# Nanobody substitutions against a Shewanella DUF6795 protein

The target is a DUF6795 domain-containing protein from Shewanella.

Target sequence: MFDFLKKYDVHLSPEVHGVITLNGLPVEGITVERNLNYDKVYIDKTATDKEGKFHFPEINIRSRRPGKMLDETRNRQAIFAYYNNADYLLWLTTTDSVKPIKKFSEILNNLVCELTSPEMSYYLTNDEHPDFPYPVKSICHFVNEQPI

Starting nanobody, numbered sequentially: EVQLVESGGGVVQPGGSLRLSCAASGFTFSRYIAYWYRQAAGIERELIASINFGDLKEYVKSVKGRFTISRDNSENTMYLQMNSLRAEDTGLYYCAKYGDSSGVSEGEPGVLEEYWGQGTLVTVSS

Modelled complex:
Amino acid sequence: MFDFLKKYDVHLSPEVHGVITLNGLPVEGITVERNLNYDKVYIDKTATDKEGKFHFPEINIRSRRPGKMLDETRNRQAIFAYYNNADYLLWLTTTDSVKPIKKFSEILNNLVCELTSPEMSYYLTNDEHPDFPYPVKSICHFVNEQPI
Amino acid sequence: EVQLVESGGGVVQPGGSLRLSCAASGFTFSRYIAYWYRQAAGIERELIASINFGDLKEYVKSVKGRFTISRDNSENTMYLQMNSLRAEDTGLYYCAKYGDSSGVSEGEPGVLEEYWGQGTLVTVSS
């Protein structure tokens, strides 16, 4: 049997747990959207609970090839919150990996996001390849990571 | 009725500049990835630039440093500033955008549809 049409496993995003606050107080009912782009744009939505918490499940897909947008396909992840007619960027990154990244699983398992915080850029530490840190933009706080 | 209309194409000498515009109606550019594609005669379309949520911009190697993608949410328009144009930049330039997520409900993951303009022609010749 010819396998040239075979699909491959692609990890789009780890499970995400986070909390959203406004001036330090949890905010219920905020719509949170996850935008995952590899070969298509995959969207899911959730909302914060009474404690300001939200959750997204891990997402993996089957894909034949790198995405159709550029032959140098990137795995793009974005999470944003919509509150009071404004968008708040909780997570934005692009990787060239189709496999889980342990650093992302750790960070995304406990996002802490204050809506009054400014959006900052980070180079998250990459324990396996320290010369290749992970660029991320976010309003959220990352323990032991410094904005650039 | 979602529409994308490109404009600003034309004939220019090598080393020249053009600014392409992509006007949108029926949706906004503000939240989702949008991009510019180009197609030379007899070749598949290639994605050359994208602008994502939070104004994250990406370019293919052949245009990086020469082209700049941007958007103006108040005019619902995306732009491609093209400088230092070369003959190999000749082609039909398309804008494209994914739709918004208004049809995606909580707990029901979805895939966004892709929308395209009709293209604007750029010719770089001496």
């Amino acid at each position: 049997m010819f396998d040239f049409l075979k699909k491959y496993d692609v990890h789009l995003s780890p499970e995400v747990h986070g909390v959203i606050t406004l001036n330090g107080l949890p905010v219920e009912g905020i719509t949170v959207e996850r935008n995952l782009n590899y070969d298509k744009v995959y969207i899911d939505k959730t909302a914060t609970d009474k404690e300001g918490k939200f959750h997204f499940p891990e997402i993996n897909i089957r894909s034949r090839r790198p995405g159709k947008m550029l032959d140098e396909t990137r795995n793009r992840q974005a999470i944003f919150a919509y509150y009071n007619n404004a968008d708040y960027l909780l997570w934005l990154t692009t990787t060239d990996s189709v496999k889980p990244i342990k650093k992302f699983s750790e960070i995304l398992n406990n996002l802490v996001c204050e809506l009054t915080s400014p959006e900052m850029s980070y180079y998250l530490t990459n324990d396996e390849h320290p010369d290749f840190p992970y660029p991320v933009k976010s309003i959220c706080h990352f323990v032991n990571e410094q904005p650039i | 009725e979602v529409q994308l209309v490109e404009s600003g194409g034309g004939v220019v000498q090598p080393g020249g500049s053009l600014r392409l515009s992509c006007a949108a109606s029926g949706f906004t550019f503000s939240r989702y990835i949008a991009y510019w594609y180009r197609q030379a005669a007899g070749i598949e379309r290639e994605l050359i630039a994208s602008i994502n949520f939070g104004d994250l911009k990406e370019y293919v190697k052949s245009v990086k440093g020469r082209f700049t993608i941007s958007r103006d949410n108040s005019e619902n328009t995306m732009y491609l500033q093209m400088n230092s144009l070369r003959a190999e930049d000749t082609g039909l330039y398309y804008c494209a955008k994914y739709g918004d997520s208004s049809g995606v409900s909580e707990g029901e993951p979805g895939v966004l549809e892709e929308y395209w303009g009709q293209g604007t022609l750029v010719t770089v010749s001496s």

Every structure and outcome here is a computed prediction, not a measurement.

## Trial 1

The starting nanobody is the first template. Its Leu56 rests on target Leu92, while Val104 touches target Ile43 and makes a backbone hydrogen bond with Lys45. Evaluate L56H with V104W: is the predicted binder better, worse or equivalent?

Prediction: Much worse. No reliable binding arrangement emerges. Either substitution may spoil a hydrophobic fit, but their effects cannot be separated.

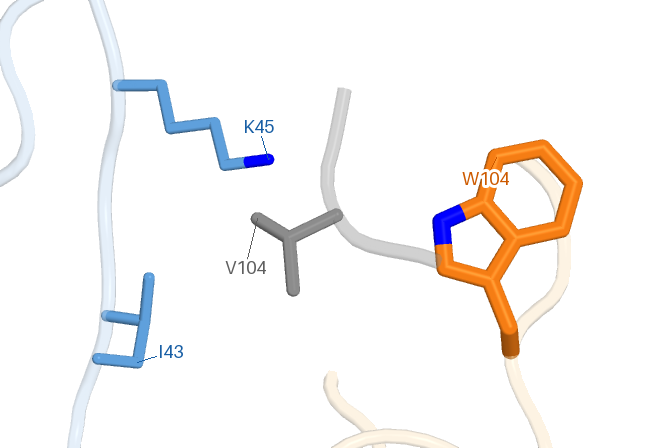
V104W overlaid on the earlier pose, with the old side chain gray, the new one orange, and target Ile43 and Lys45 blue. These views use one predicted model apiece and draw its polar contacts as dashes; a bond that most other predictions lack is treated as absent in the text.

## Trial 2

Binder Asn52 grazes target Arg76 and Leu92, and binder Pro109 lies against target Asp44. Would N52F with P109L make modelled binding worse or better?

Prediction: Better, and this becomes the template. Phe52 settles against target Arg76, while Leu109 reaches target Ile59 as well as Asp44. The added hydrophobic surface probably outweighs a few lost CDR1 contacts.

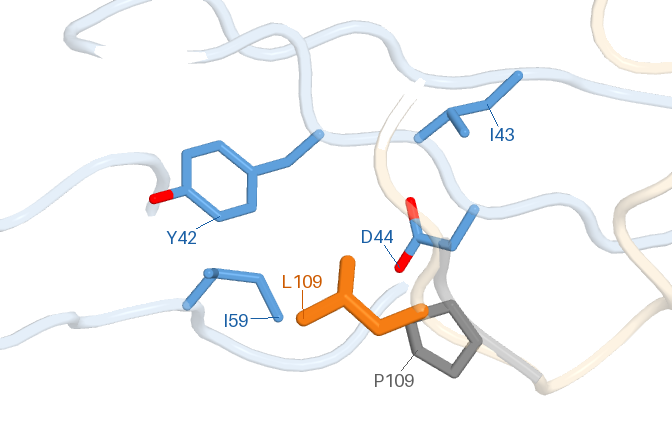
P109L beside target Tyr42, Ile43, Asp44 and Ile59.

## Trial 3

Binder Ser101 hydrogen-bonds to target Glu33 and Lys45. Binder Leu112 pairs backbones with target Val41 and covers Val41 and Ile43. Would S101F with L112N hurt the predicted grip?

Prediction: Yes, severely, leaving no dependable pose. Phenylalanine lacks serine's hydroxyl and asparagine is polar, so both plausibly mismatch their surroundings.

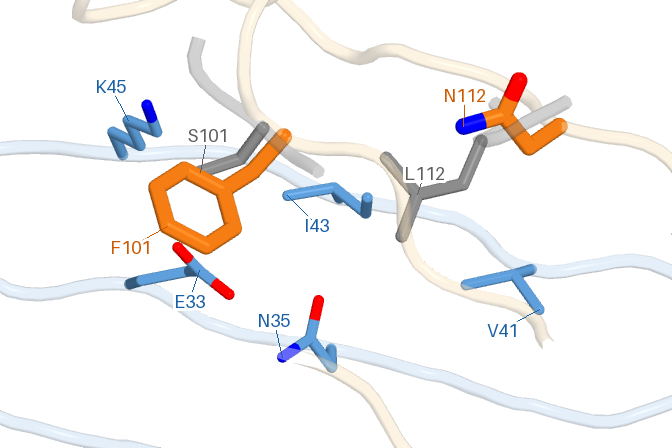
S101F and L112N with target Glu33, Asn35, Val41, Ile43 and Lys45.

## Trial 4

Binder Tyr35 hydrogen-bonds to target Asn37, and binder Phe53 contacts target Asp87 and Leu89. What would you expect from Y35Q with F53R?

Prediction: Expect roughly unchanged binding, so the template stays. Gln35 preserves the hydrogen bond, and Arg53 forms salt bridges with target Asp87 and Glu119. These may only compensate for the lost hydrophobic contact with Leu89.

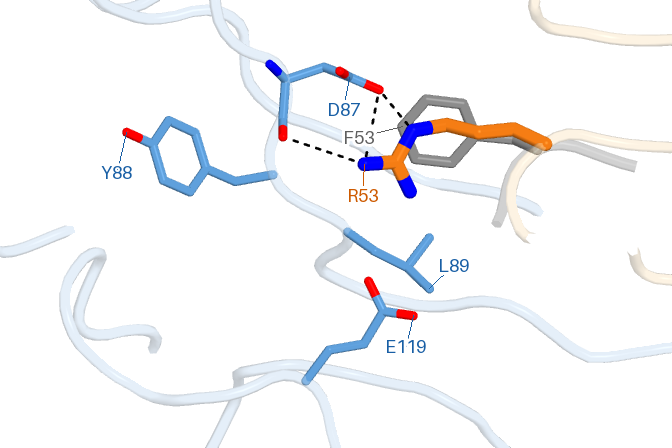
F53R near target Asp87, Tyr88, Leu89 and Glu119.

## Trial 5

Binder Tyr32 touches target Asn35, Val41 and Ala78. Binder Glu58 forms salt bridges with target Arg74 and Arg76 and a hydrogen bond with Thr94, while binder Gly110 pairs backbones with target Ile43. Is the Y32T, E58I, G110M variant predicted to bind more tightly than the template?

Prediction: No, less tightly. The binder shifts, Thr32 has no steady partner, and Ile58 meets target Leu92. Met110 keeps the backbone bond, so the lost charge pairing and aromatic packing are likelier causes.

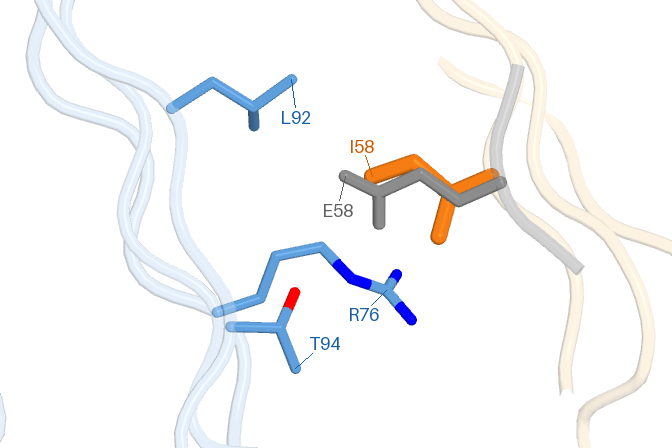
E58I with target Arg76, Leu92 and Thr94, the old binder overlaid on the new pose.

## Trial 6

Binder Ser102 brushes target Lys45, while binder Val111 sits against target Lys40 and Tyr42. Evaluate S102R with V111S: is the modelled binder better, worse or equivalent?

Prediction: Much worse, with no convincing placement on the target. Serine may give up valine's nonpolar packing, and arginine may be repelled by the target lysine.

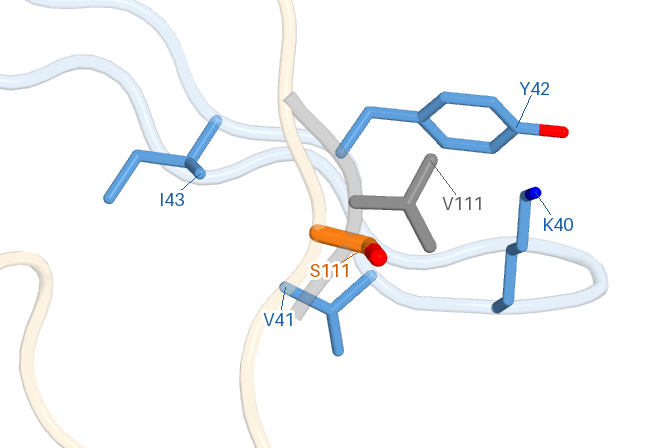
V111S alongside target Lys40, Val41, Tyr42 and Ile43.

## Trial 7

Binder Arg31 forms a salt bridge with target Asp87, and binder Gly110 shares a backbone hydrogen bond with target Ile43. Would R31H with G110L make predicted binding worse or better?

Prediction: Far worse, and the pose is uncertain. Mostly neutral histidine probably forfeits the salt bridge. Leucine might disturb the backbone pairing, although methionine at that position preserves it in trial 5.

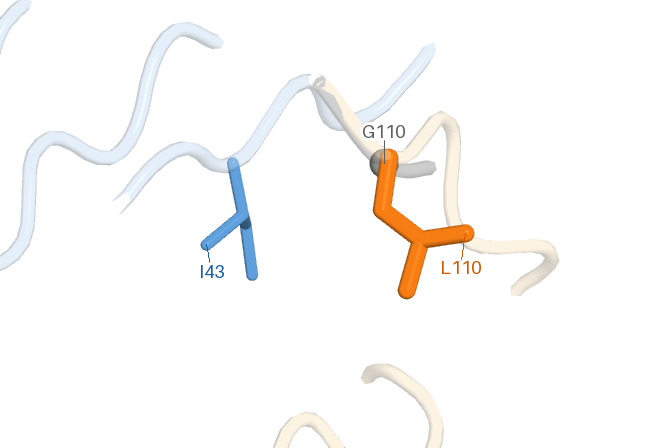
G110L next to target Ile43.

## Trial 8

Binder Tyr32 contacts target Asn35, Val41 and Ala78, and binder Phe52 leans on target Arg76. Would Y32F with F52R hurt the modelled grip?

Prediction: Yes, greatly. The binder moves, Phe32 loses steady contact, and Arg52 reaches target Phe80 and Asp87, while binder Arg31 loses its bridge to that aspartate. A positive charge may be unwelcome beside target Arg76, though the missing tyrosine hydroxyl could also matter.

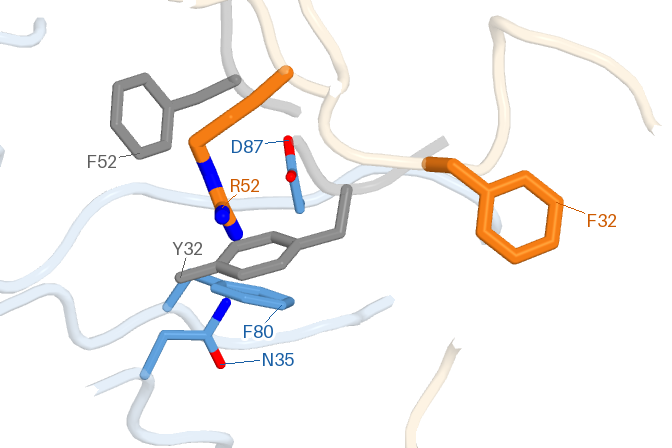
F52R and Y32F with target Asn35, Phe80 and Asp87, the old binder overlaid on the new pose.

## Trial 9

Binder Gly54 scarcely reaches target Lys137, and binder Ser105 has no consistent partner. What would you expect from G54F with S105K?

Prediction: Expect stronger binding, and both substitutions enter the template. Phe54 covers target Phe80 and Leu89, while binder Phe53 trades target Asp87 and Leu89 for Asn35 and Ala78. Lys105 makes no steady contact, so better hydrophobic coverage is a plausible explanation, though neither substitution is tested alone.

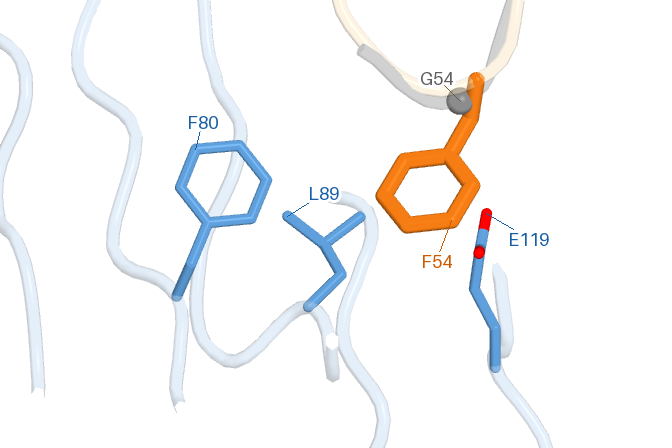
G54F with target Phe80, Leu89 and Glu119.

## Trial 10

Binder Tyr32 now touches target Phe80 and hydrogen-bonds to Asp87. Binder Ile33 and Glu106 contact target Val41 and Thr46, respectively. Is the Y32A, I33V, E106P variant expected to bind more tightly than the template?

Prediction: No, about as tightly, and it is not kept. Ala32 and Pro106 make only glancing contacts, and Val33 meets target Asn37. Target Arg76 loses its salt bridge with binder Glu58 but gains a hydrogen bond from binder Ser50. The tyrosine appears dispensable in this setting.

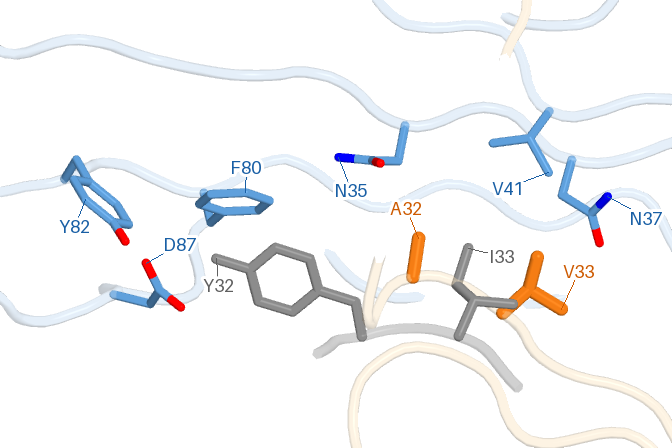
I33V and Y32A among target Asn35, Asn37, Val41, Phe80 and Asp87.

## Trial 11

Binder Phe53 lies against target Asn35, Ala78, Phe80 and Leu92. Binder Tyr32 still meets target Phe80 and Asp87, and binder Ile33 meets target Val41. Evaluate Y32A, I33V and F53P together: is the predicted binder better, worse or equivalent?

Prediction: Better, making this the template. Ala32 and Pro53 have little contact, and Val33 stays on target Val41. Binder Phe52 gains target Asn35, binder Arg31 gains target Phe80, and binder Ser50 hydrogen-bonds to target Arg76. Proline may shape CDR2 or free room for its neighbors, but trial 10 also differs at position 106, so F53P is not isolated.

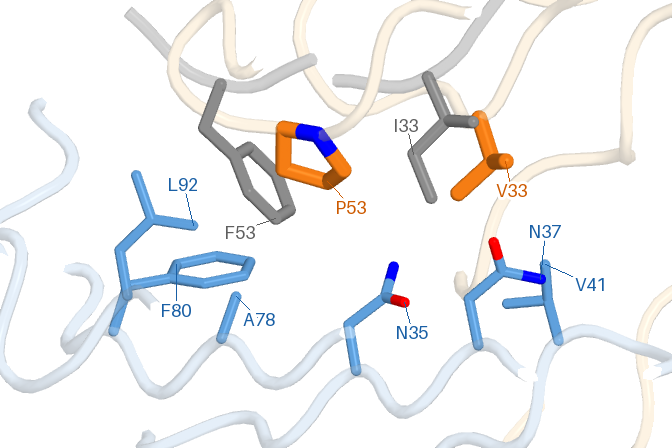
F53P and I33V with target Asn35, Val41, Ala78, Phe80 and Leu92.

## Trial 12

Binder Phe54 covers target Phe80, Asp87 and Leu89. Binder Leu56 touches target Leu92 and Thr94, and binder Tyr98 touches target Lys40 and Val41. Would F54L, L56G and Y98T make computed binding worse or better?

Prediction: Far worse. Leu54 loses target Phe80, Gly56 only skims target Arg76, and Thr98 loses target Lys40. Shrinking three side chains probably removes too much packing.

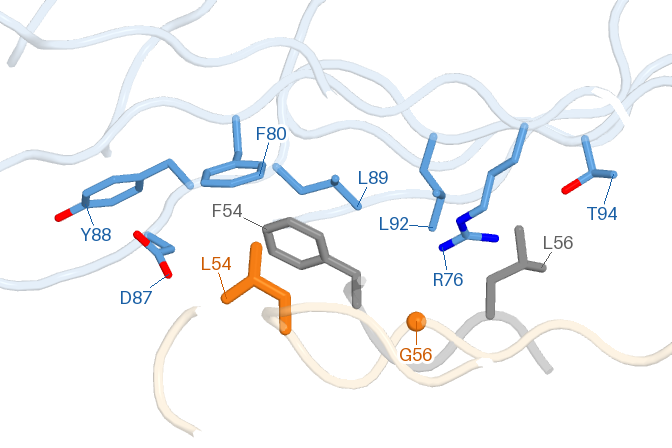
F54L and L56G facing target Arg76, Phe80, Asp87, Leu89, Leu92 and Thr94.

## Trial 13

Binder Phe52 now nestles among target Asn35, Asn37, Arg76, Gln77, Ala78 and Leu92, whereas binder Ser102 grazes target Lys45. Would F52L with S102H hurt the predicted grip?

Prediction: Yes, it would weaken binding. Leu52 retains only target Arg76, and His102 remains as peripheral as serine. This suggests that leucine cannot fill the space the flat ring occupies.

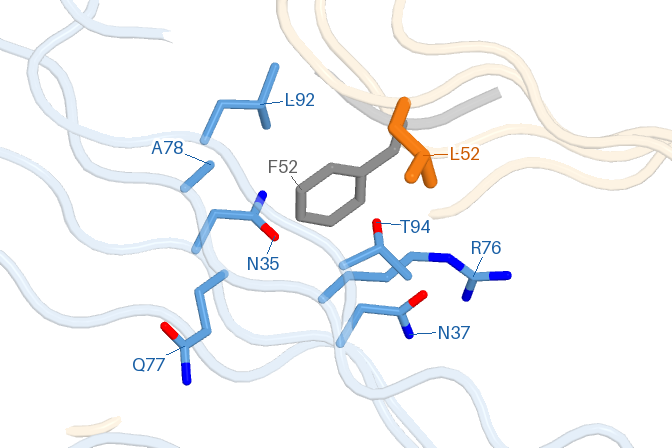
F52L amid target Asn35, Asn37, Arg76, Gln77, Ala78 and Leu92.

## Trial 14

Binder Val104 contacts target Ile43 and Lys45, and binder Leu109 rests on target Tyr42, Asp44 and Ile59. What would you expect from V104W with L109N?

Prediction: Expect much weaker binding. In a shifted pose, Trp104 meets target Ile59, Asn109 just brushes target Arg62, and binder Ser101 loses its bonds to target Glu33 and Lys45. Both trials containing V104W fare badly, hinting that tryptophan is too bulky, but each also removes a contacting leucine.

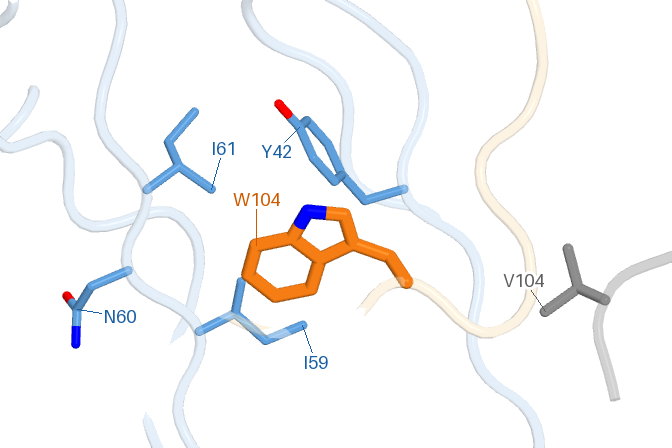
V104W with target Tyr42, Ile59, Asn60 and Ile61, the old binder overlaid on the new pose.

## Trial 15

Binder Phe52 fills the site around target Asn35, Arg76 and Leu92, and binder Tyr98 lies on target Lys40 and Val41. Is the F52V, Y98K variant predicted to bind more tightly than the template?

Prediction: No, far less tightly. Val52 hardly reaches target Arg76, and Lys98 keeps only target Val41. Valine is probably too short, and lysine may be poorly suited to the positive charge of target Lys40.

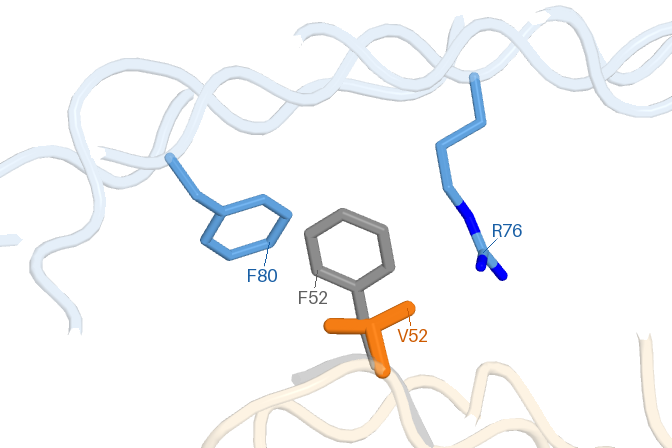
F52V with target Arg76 and Phe80, the old binder overlaid on the new pose.

## Trial 16

Binder Phe54 contacts target Phe80, Asp87 and Leu89, and binder Tyr98 contacts target Lys40 and Val41. Binder Glu106 lies along target Lys45 and Thr46 and hydrogen-bonds to the Ala47 backbone. Evaluate F54N, Y98V and E106D: is the modelled binder better, worse or equivalent?

Prediction: Much worse. The binder repositions, Asn54 and Asp106 make only faint contacts, and Val98 holds just target Val41. The smaller side chains likely lack the reach and nonpolar surface of the originals.

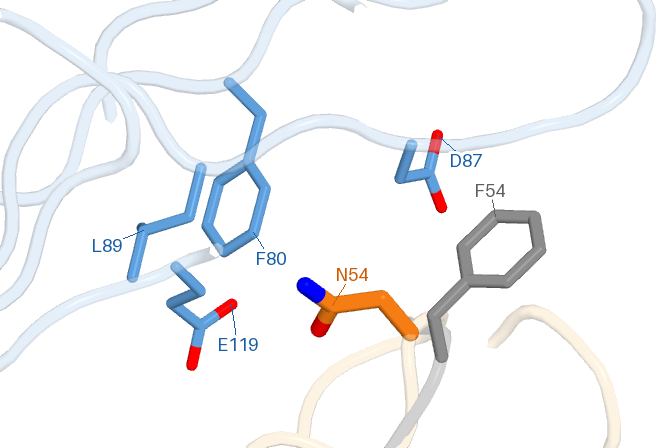
F54N with target Phe80, Asp87, Leu89 and Glu119, the old binder overlaid on the new pose.

## Trial 17

Binder Phe52 occupies its site beside target Arg76, and binder Leu56 covers target Leu92 and Thr94. Would F52Y with L56G make predicted binding worse or better?

Prediction: Far worse. Tyr52 keeps only target Arg76, which Gly56 merely grazes and binder Ser50 no longer hydrogen-bonds. The added hydroxyl may fit poorly, but losing the leucine could also explain the drop.

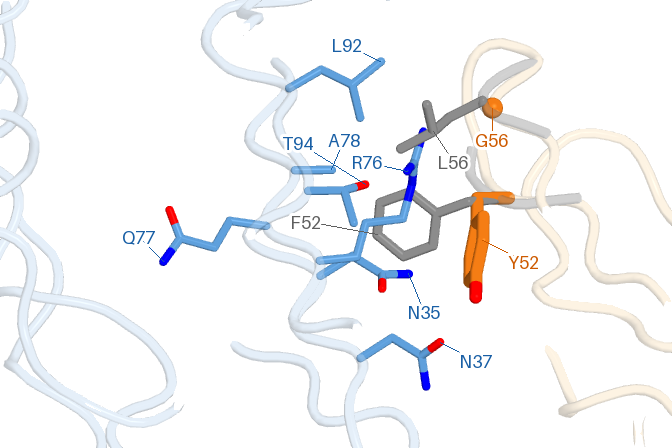
F52Y and L56G with target Asn35, Asn37, Arg76, Ala78, Leu92 and Thr94.

## The best design and what this target wants

The best design comes from trial 11. It carries Y32A, I33V, N52F, F53P, G54F, S105K and P109L, has a confidently modelled interface, and is predicted to bind far better than the starting nanobody.

Final sequence: EVQLVESGGGVVQPGGSLRLSCAASGFTFSRAVAYWYRQAAGIERELIASIFPFDLKEYVKSVKGRFTISRDNSENTMYLQMNSLRAEDTGLYYCAKYGDSSGVKEGELGVLEEYWGQGTLVTVSS

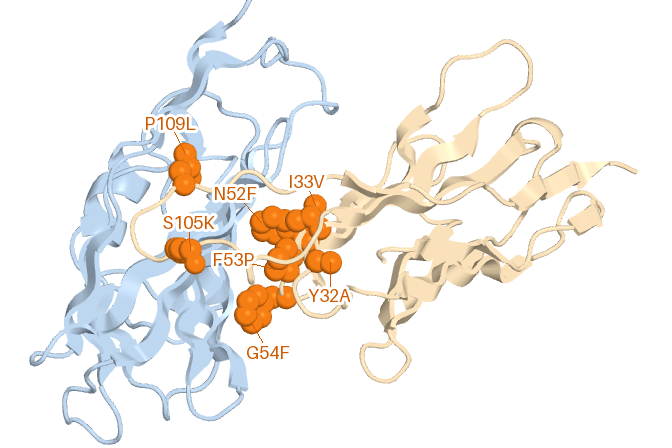
The final complex, with the target pale blue, the binder pale orange and side chains that differ from the start as orange spheres.

Because every trial combines substitutions, preferences at single positions are inferences. In CDR2, the predictions favor hydrophobic coverage of the target's strands: Phe52 among target Asn35, Arg76 and Ala78, Phe54 on target Phe80 and Leu89, and Leu56 on target Leu92 and Thr94. Complementary charges flank this patch, with binder Arg31 meeting target Asp87 and binder Glu58 meeting target Arg74 and Arg76.

In CDR3, they favor keeping the backbone bonds from Gly107, Gly110 and Leu112 to target Lys45, Ile43 and Val41. The binder supports this pairing with small, polar Ser101, aromatic Tyr98, and aliphatic side chains at 104, 109, 111 and 112.

Binder positions 32 and 53 can do without aromatic rings once Phe54 is present. The predictions argue against replacing Phe52, shrinking Phe54, Leu56 or Tyr98, removing the flanking charges, placing bulky rings at 101 or 104, and making the aliphatic CDR3 contacts polar.